Nanobody variants against a DUF721 domain-containing protein

Target, a DUF721 domain-containing protein from Bacteroidota: MGKGNEYTLKEAIEAMLHAYKLDGKLSEVKLIGTWEKVMGPAIQKYTRKIFIRNRVLYVELASAVLREELSYGKSKIVQSLNEECGGQIIDDIVLT

Starting nanobody, numbered sequentially rather than by an antibody scheme: EVQLVESGGGLVQAGGSLRLSCVASGIDISNNWIAWYRQPPGNERDWVATILRKKPIFADSVKGRFTVSRDNAKNTLYLQMNSLEPEDTATYYCWDIFRRIWGQGTLVTVSS

Here is the predicted structure of the unmutated complex.
């Protein structure tokens, strides 16, 4: 039997923080999962790596031409991904 | 309502040429990213070409044989297919990237 009221309150706070952090991670996974849906299978085929860090989506593309062309539509890409996910998950996209 | 309608498909002999059209309504095609895909009989859709802002990009299998162009006055995107091979037989679709809308498709059959 642990320390009653102290551990119970700490455990409740940690559970709330974990649930908040998990919900954020699930939103990020959902957004990454919509990349092909929004951009299409061709662009997905050229996507080597995709991840989110600090509300920025990082996308490594295997085509320099595609990277350049997508750079002209970065704001539309961010908007479309967030809209598909029903929230403001990312603020920017970096194409590498 | 946004629609894409492909046309210009048909039967052509190997080595021949065909021009497909994708007519857009409800959107201004000059401001949208459009791709051409094709679905060979019994197979999945394969990417053919994407028309972005500056330059089109092509799948390796069609590079050098296919070209794309735009007629903004007619709100129409074209796919010019030259030196056609039987392996190019497929239903061809245009697809709006940001609206995620497919056209109905147009069948191209290349006979040997």
């Amino acid at each position: 039997m642990g320390k009653g009221n102290e551990y119970t309150l700490k455990e409740a706070i940690e559970a709330m923080l974990h649930a908040y952090k998990l919900d954020g991670k699930l939103s990020e996974v959902k957004l990454i999962g919509t990349w092909e849906k929004v951009m299409g299978p061709a662009i997905q085929k050229y996507t080597r790596k995709i991840f989110i860090r600090n509300r920025v989506l990082y996308v490594e593309l295997a085509s320099a031409v595609l990277r350049e062309e997508l750079s002209y539509g970065k704001s539309k890409i961010v908007q479309s991904l967030n809209e598909e996910c029903g929230g403001q998950i990312i603020d920017d996209i970096v194409l590498t | 309502e946004v629609q894409l309608v492909e046309s210009g498909g048909g039967l052509v002999q190997a080595g021949g040429s065909l021009r497909l059209s994708c007519v857009a309504s409800g959107i201004d095609i000059s401001n949208n990213w459009i791709a051409w895909y094709r679905q060979p009989p019994g197979n999945e859709r394969d990417w053919v070409a994407t028309i972005l802002r500056k330059k089109p990009i092509f799948a390796d299998s069609v590079k050098g044989r296919f070209t794309v162009s735009r007629d903004n006055a007619k709100n129409t995107l074209y796919l010019q297919m030259n030196s056609l091979e039987p392996e190019d037989t497929a239903t061809y679709y245009c697809w709006d990237i940001f609206r995620r809308i497919w056209g109905q498709g147009t069948l191209v059959t290349v006979s040997s």

All structures and binding effects described here came from computation, not experiment.

Variant 1. The first replacements were N31L and W33F in CDR1, R53W in CDR2 and R100Y in CDR3. N31 and R53 had made backbone hydrogen bonds to target K76 and E69, respectively. W33 had covered target L70, G73 and I77, and R100 had formed a salt bridge with target E84. The variant underperformed in silico, leaving the starting design as the incumbent. It could not be placed reliably on the target, so no contact explained the loss.

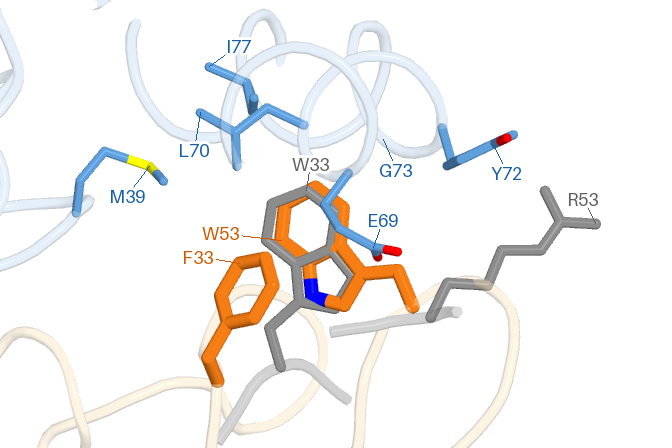
R53W and W33F near target E69, L70, Y72 and I77, with old side chains in gray, new ones in orange and target residues in blue. The close-ups each come from a single predicted structure, whose polar contacts are dashed; only those that persist from model to model count as bonds in the text.

Variant 2. N31D and R100E were combined with K55V in CDR2 and I97M in CDR3. N31 and K55 had made backbone hydrogen bonds to target K76 and E69, while I97 had touched target M39 and R100 had paired with target E84. The result was level with the incumbent in silico and was not kept. V55 lay against target V65 and E69, and framework D60 gained a salt bridge to target K45. However, E100 put a negative charge beside target E84, which may have offset any gains.

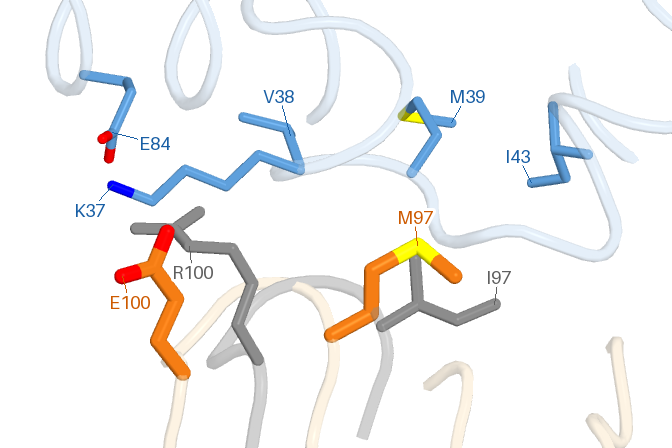
I97M and R100E beside target V38, M39 and E84.

Variant 3. R100K accompanied the CDR2 replacements L52S, K55R and I57F. L52 and K55 had contacted target E69, I57 target L66, and R100 target V38 and E84. In silico, this set underperformed the incumbent. Its position on the target was uncertain, though serine may have removed useful nonpolar surface at 52.

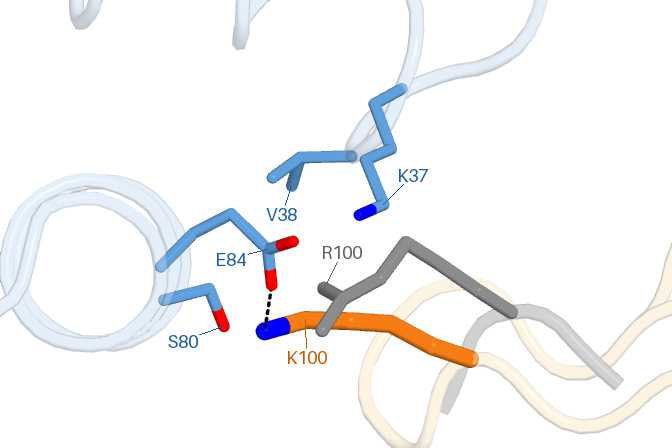
R100K with target K37, V38, S80 and E84.

Variant 4. L52M, I57V, I97V and F98V altered nonpolar side chains in CDR2 and CDR3. L52, I57 and I97 had rested on target E69, L66 and M39, respectively, and F98 on target K76 and I77. The combination underperformed in silico and gave no dependable binding mode. Shrinking three side chains at once may have loosened the fit.

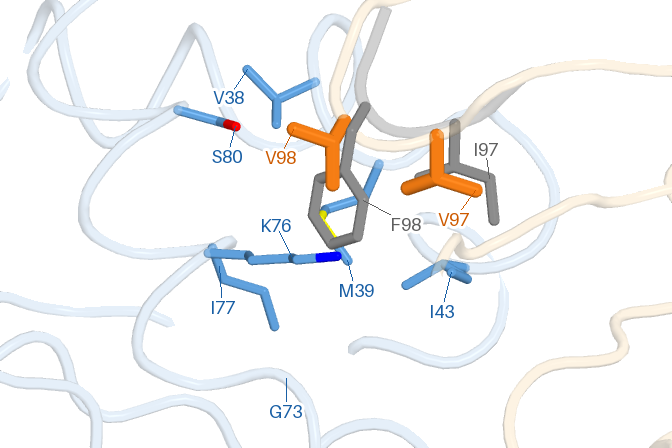
F98V and I97V near target M39, K76 and I77.

Variant 5. The replacements were W33F, I57F, I97M and F98Y. On the target, W33 had touched L70, G73 and I77, I57 had met L66, I97 had met M39, and F98 had lain on K76 and I77. This variant outperformed the starting design in silico and became the incumbent. F33 kept target L70, F57 added target Y46, and M97 added target V38. Y98 made a backbone hydrogen bond with target S80, and binder D60 paired with target K45. Broader coverage of the target's helices probably helped, but no single replacement could be credited.

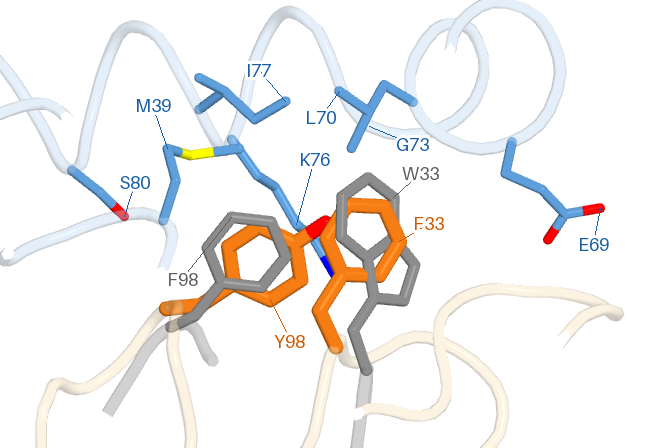
W33F and F98Y among target L70, K76, I77 and S80.

Variant 6. F33M and L52F changed two residues that had shared target L70, with L52 also touching target E69. The pair underperformed the incumbent in silico. M33 kept its contact and F52 reached target I43, L66 and E69, but binder Y98 lost its hydrogen bond with target S80. The bulkier ring at 52 may have shifted the binder.

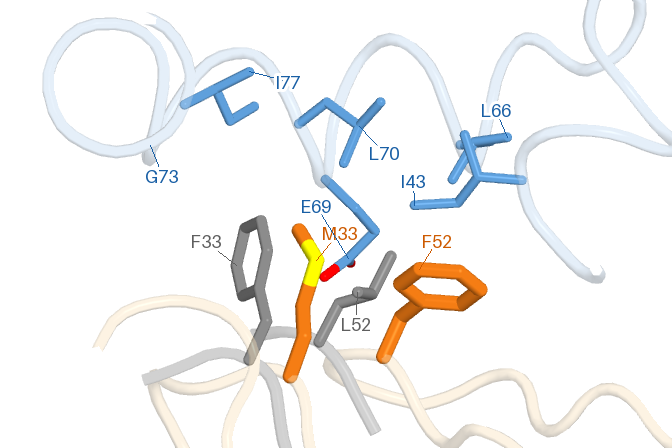
L52F and F33M beside target I43, L66, E69 and L70.

Variant 7. R53G was paired with M97T. R53 had rested on target Y72 and made a backbone hydrogen bond to target E69, while M97 had covered target V38 and M39. The variant underperformed by a wide margin in silico, with no credible placement. A more flexible CDR2 or a polar group against a nonpolar patch could each have contributed.

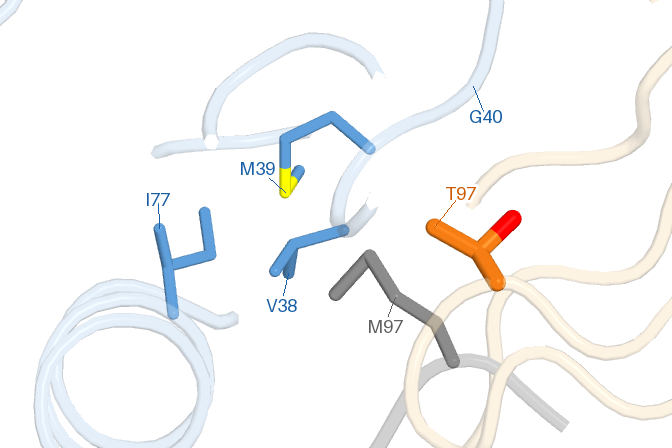
M97T with target V38, M39, G40 and I77.

Variant 8. L52I and R100N came next. L52 had lain against target E69 and L70, and R100 had formed salt bridges with target E83 and E84. In silico, the variant greatly underperformed, and its orientation was unresolved. Asparagine offered neither a positive charge nor much nonpolar surface, and isoleucine's branch near the backbone may have fitted poorly at 52.

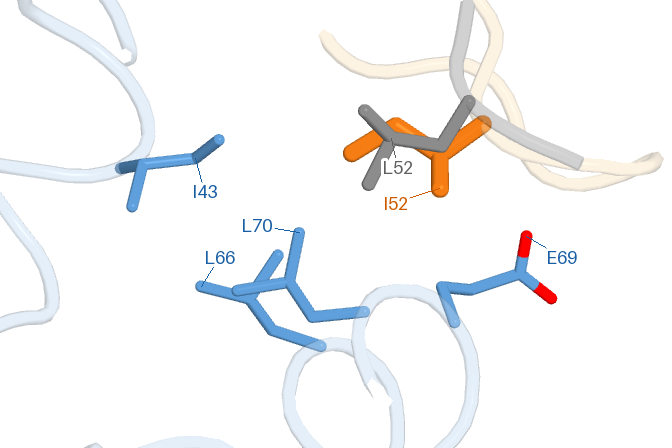
L52I laid onto the incumbent's pose, near target L66, E69 and L70.

Variant 9. This variant carried L52W, F57E, M97W and Y98W. The old residues had touched, in order, target E69 and L70, Y46 and L66, V38 and M39, and K76 and S80. It underperformed severely in silico, and no trustworthy complex emerged. Crowding by the tryptophans was a plausible cause, as was a charge on the nonpolar surface facing 57.

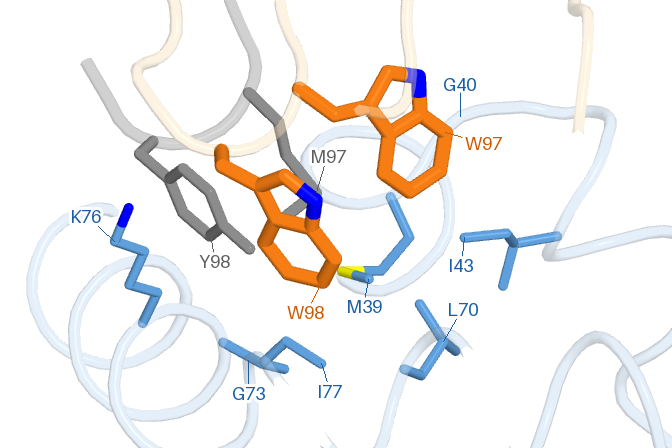
M97W and Y98W near target M39, G73, K76 and I77.

Variant 10. R53G returned, now with M97I. R53 had contacted target E69 and Y72, and M97 target V38 and M39. The pair heavily underperformed the incumbent in silico and could not be positioned with confidence. Because the starting design had accommodated isoleucine at 97, suspicion fell on the glycine shared with variant 7, although it was never tested alone.

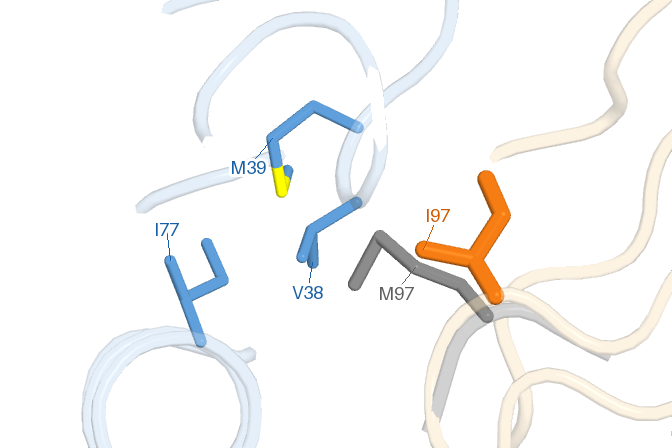
M97I beside target V38, M39 and I77.

Variant 11. K55L was the only replacement. K55 had lain along target V65 and E69, with a backbone hydrogen bond to the latter. The variant outperformed the incumbent in silico and took its place. L55 touched target V65, L66 and E69, while the salt bridge between binder D60 and target K45 disappeared. Leucine probably suited this nonpolar stretch of helix better than lysine, despite the nearby acid.

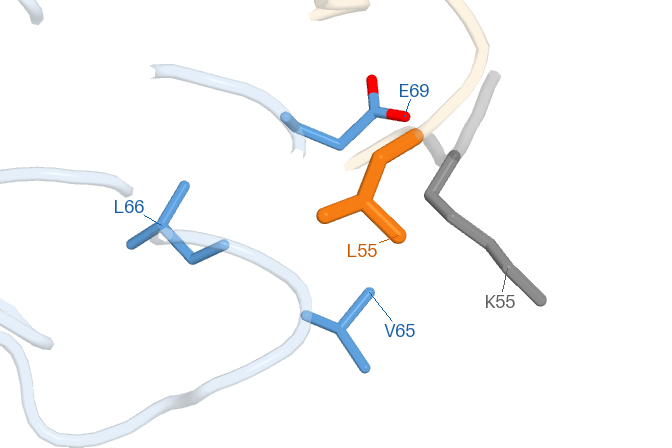
K55L with target V65, L66 and E69.

Variant 12. M97V and R100L both fell in CDR3. M97 had covered target V38 and M39, and R100 had formed salt bridges with target E83 and E84. In silico, this pair outperformed the incumbent by a large margin and was carried forward. V97 kept the old contacts and added a backbone hydrogen bond with target S80, while L100 settled against target V38, S80, E83 and E84. Binder F33 and Y98 also reached target I43 and G73, respectively. A closer CDR3 fit seemingly outweighed the loss of the salt bridges and of backbone hydrogen bonds from binder R53 and K54 to target E69. Neither replacement was tested separately.

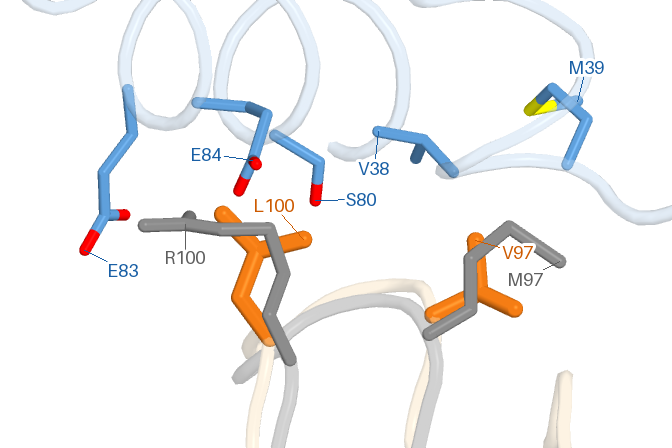
R100L and M97V among target V38, M39, S80, E83 and E84.

Variant 13. N31L, F33M, L55Y and L100N spanned all three loops. N31 had only grazed target Y72 and K76, and F33 had met target M39, I43 and L70. L55 and L100 had held the patches around target L66 and V38. The variant underperformed sharply in silico. L31 and N100 made no lasting contact, M33 kept only target I43, and Y55 lost target L66. Binder V97 also lost target V38 and S80, so thinner packing across the interface was the likely cause.

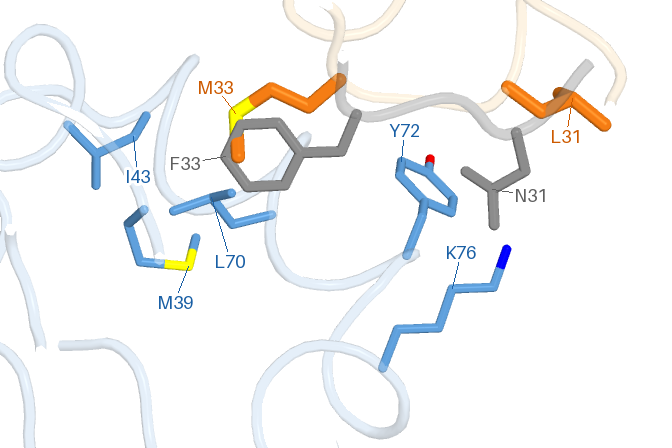
F33M and N31L near target I43, L70, Y72 and K76.

Variant 14. N31F and L55W introduced aromatic rings where N31 had brushed target Y72 and K76 and L55 had covered target V65, L66 and E69. The result greatly underperformed in silico. With no reliable model of the complex, crowding by either ring remained a guess.

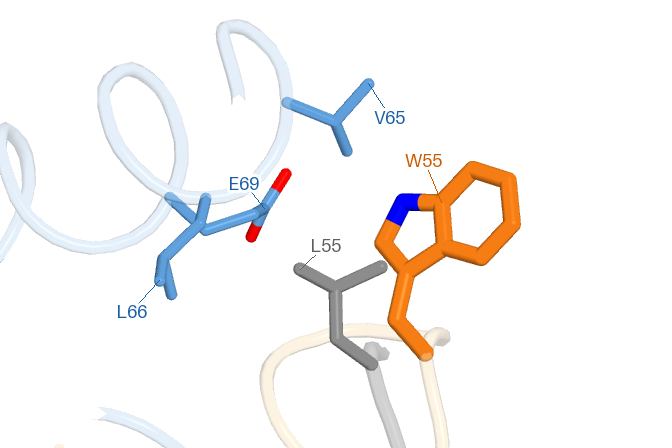
L55W laid onto the incumbent's pose, with target V65, L66 and E69.

Variant 15. L100F alone replaced the leucine that had touched target V38, S80, E83 and E84. It underperformed the incumbent by a wide margin in silico. F100 retained only target V38 and E84, suggesting that a flat ring could not follow this surface as leucine had.

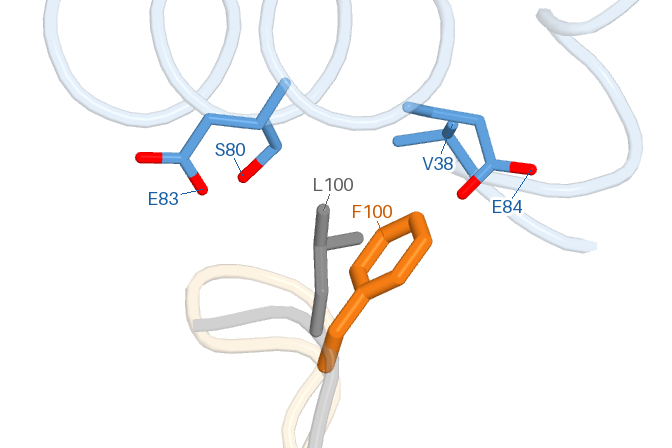
L100F beside target V38, S80, E83 and E84.

Variant 16. Y98L was also made alone. Y98 had lain across target G73, K76 and I77 and made a backbone hydrogen bond with target S80. In silico, the variant underperformed severely and had no well-defined binding mode. Glycine leaves a shallow hollow on a helix, and tyrosine's ring probably covered the one at target G73 better than leucine could.

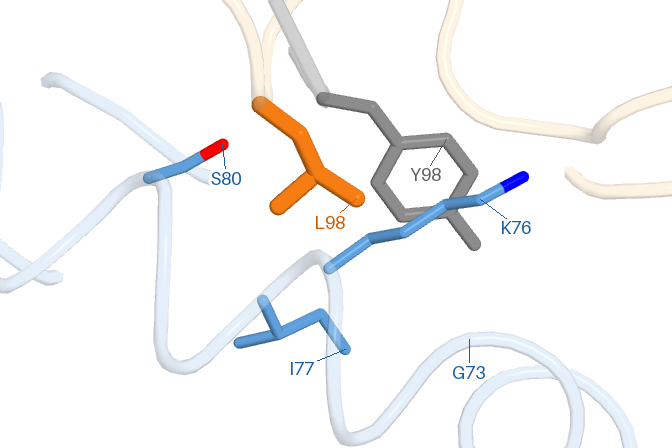
Y98L laid onto the incumbent's pose, with target G73, K76, I77 and S80.

Variant 17. N31L, F33L, L52T and L100I were made together. N31 had skimmed target Y72 and K76, F33 and L52 had converged on target L70, and L100 had spanned target V38, S80, E83 and E84. The set heavily underperformed in silico. L33 made only faint contact, T52 kept just target E69, and I100 lost both target glutamates. Binder K54 regained a salt bridge with target E68, which apparently could not make up for the reduced packing.

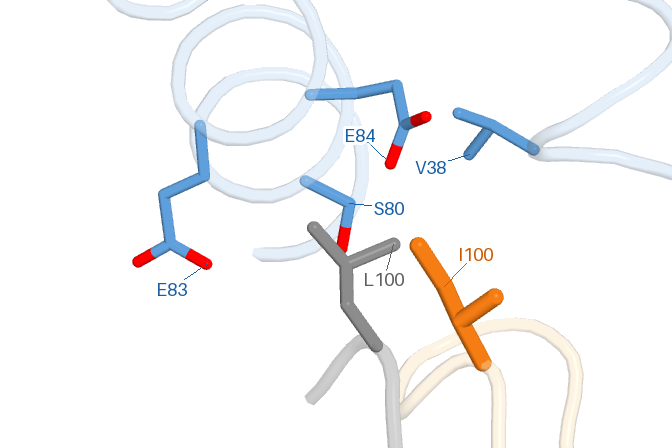
L100I with target V38, S80, E83 and E84.

Variant 18. The replacements were L55V, F57G, Y98H and L100F. F57 had rested on target A42 and Y46, while L55, Y98 and L100 had held the patches around target L66, G73 and V38. The variant far underperformed the incumbent in silico, and its placement was doubtful. L100F had already been costly alone, and smaller side chains at the other sites may have added to the loss.

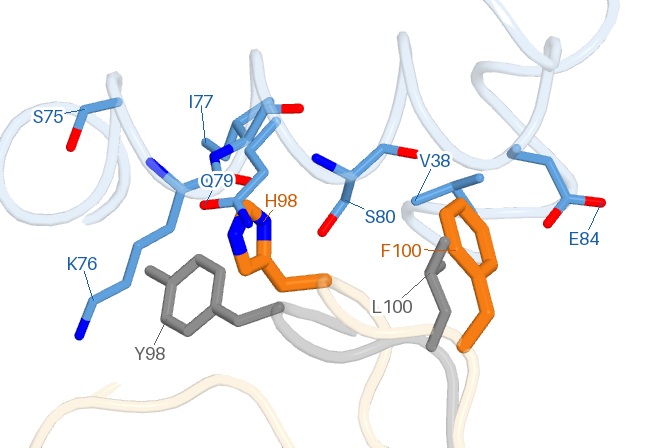
Y98H and L100F laid onto the incumbent's pose, near target V38, K76, S80 and E84.

Variant 19. F33W restored the starting residue where F33 had touched target M39, I43 and L70. The reversion underperformed by a large margin in silico. W33 traded target I43 for I77, while binder V97 lost its hydrogen bond with target S80 and binder L100 lost target E83. The larger ring probably kept CDR3 from seating closely.

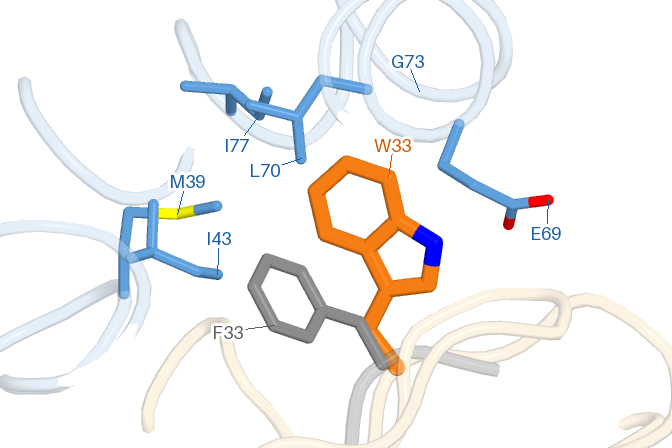
F33W among target M39, I43, L70 and I77.

The best design overall was variant 12, which carried W33F, K55L, I57F, I97V, F98Y and R100L relative to the start. It far outperformed the starting nanobody in silico, and its interface was predicted with confidence.

Final sequence: EVQLVESGGGLVQAGGSLRLSCVASGIDISNNFIAWYRQPPGNERDWVATILRKLPFFADSVKGRFTVSRDNAKNTLYLQMNSLEPEDTATYYCWDVYRLIWGQGTLVTVSS

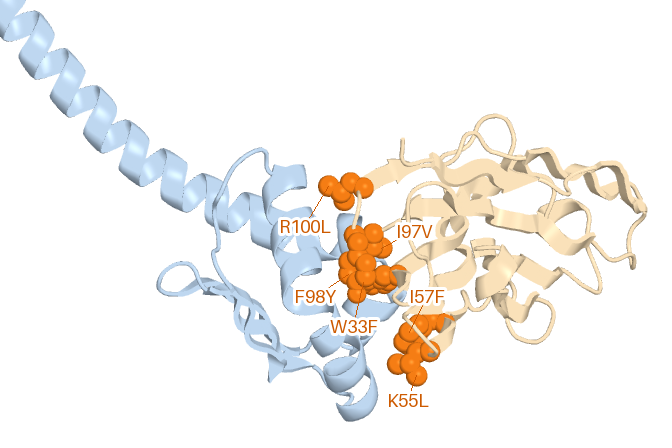
The whole final complex, with the target in pale blue, the binder in pale orange and side chains that differ from the start as orange spheres.

Against this target, the predictions favored a closely fitted, largely nonpolar face laid across the helices. Single replacements gave the firmest evidence. They supported phenylalanine at binder position 33 against target M39, I43 and L70, and leucine at 55 against target V65 and L66. In CDR3, they supported tyrosine at 98 over target G73, K76 and I77, and leucine at 100 between target V38 and the helix bearing S80, E83 and E84. Combined replacements gave weaker support for binder L52 beside target L70, R53 on target E69 and Y72, F57 on target A42 and Y46, and a compact V97 on target V38 and M39.

The predictions disfavored tryptophan at 33 in the final setting, phenylalanine at 100 and leucine at 98, so shape appeared to matter as much as nonpolar character. Less certainly, they disfavored glycine at 53, asparagine at 100 and departures from leucine at 52. Pairing every nearby target charge was not required, since the design with the best predicted binding gave up several salt bridges while gaining packing contacts.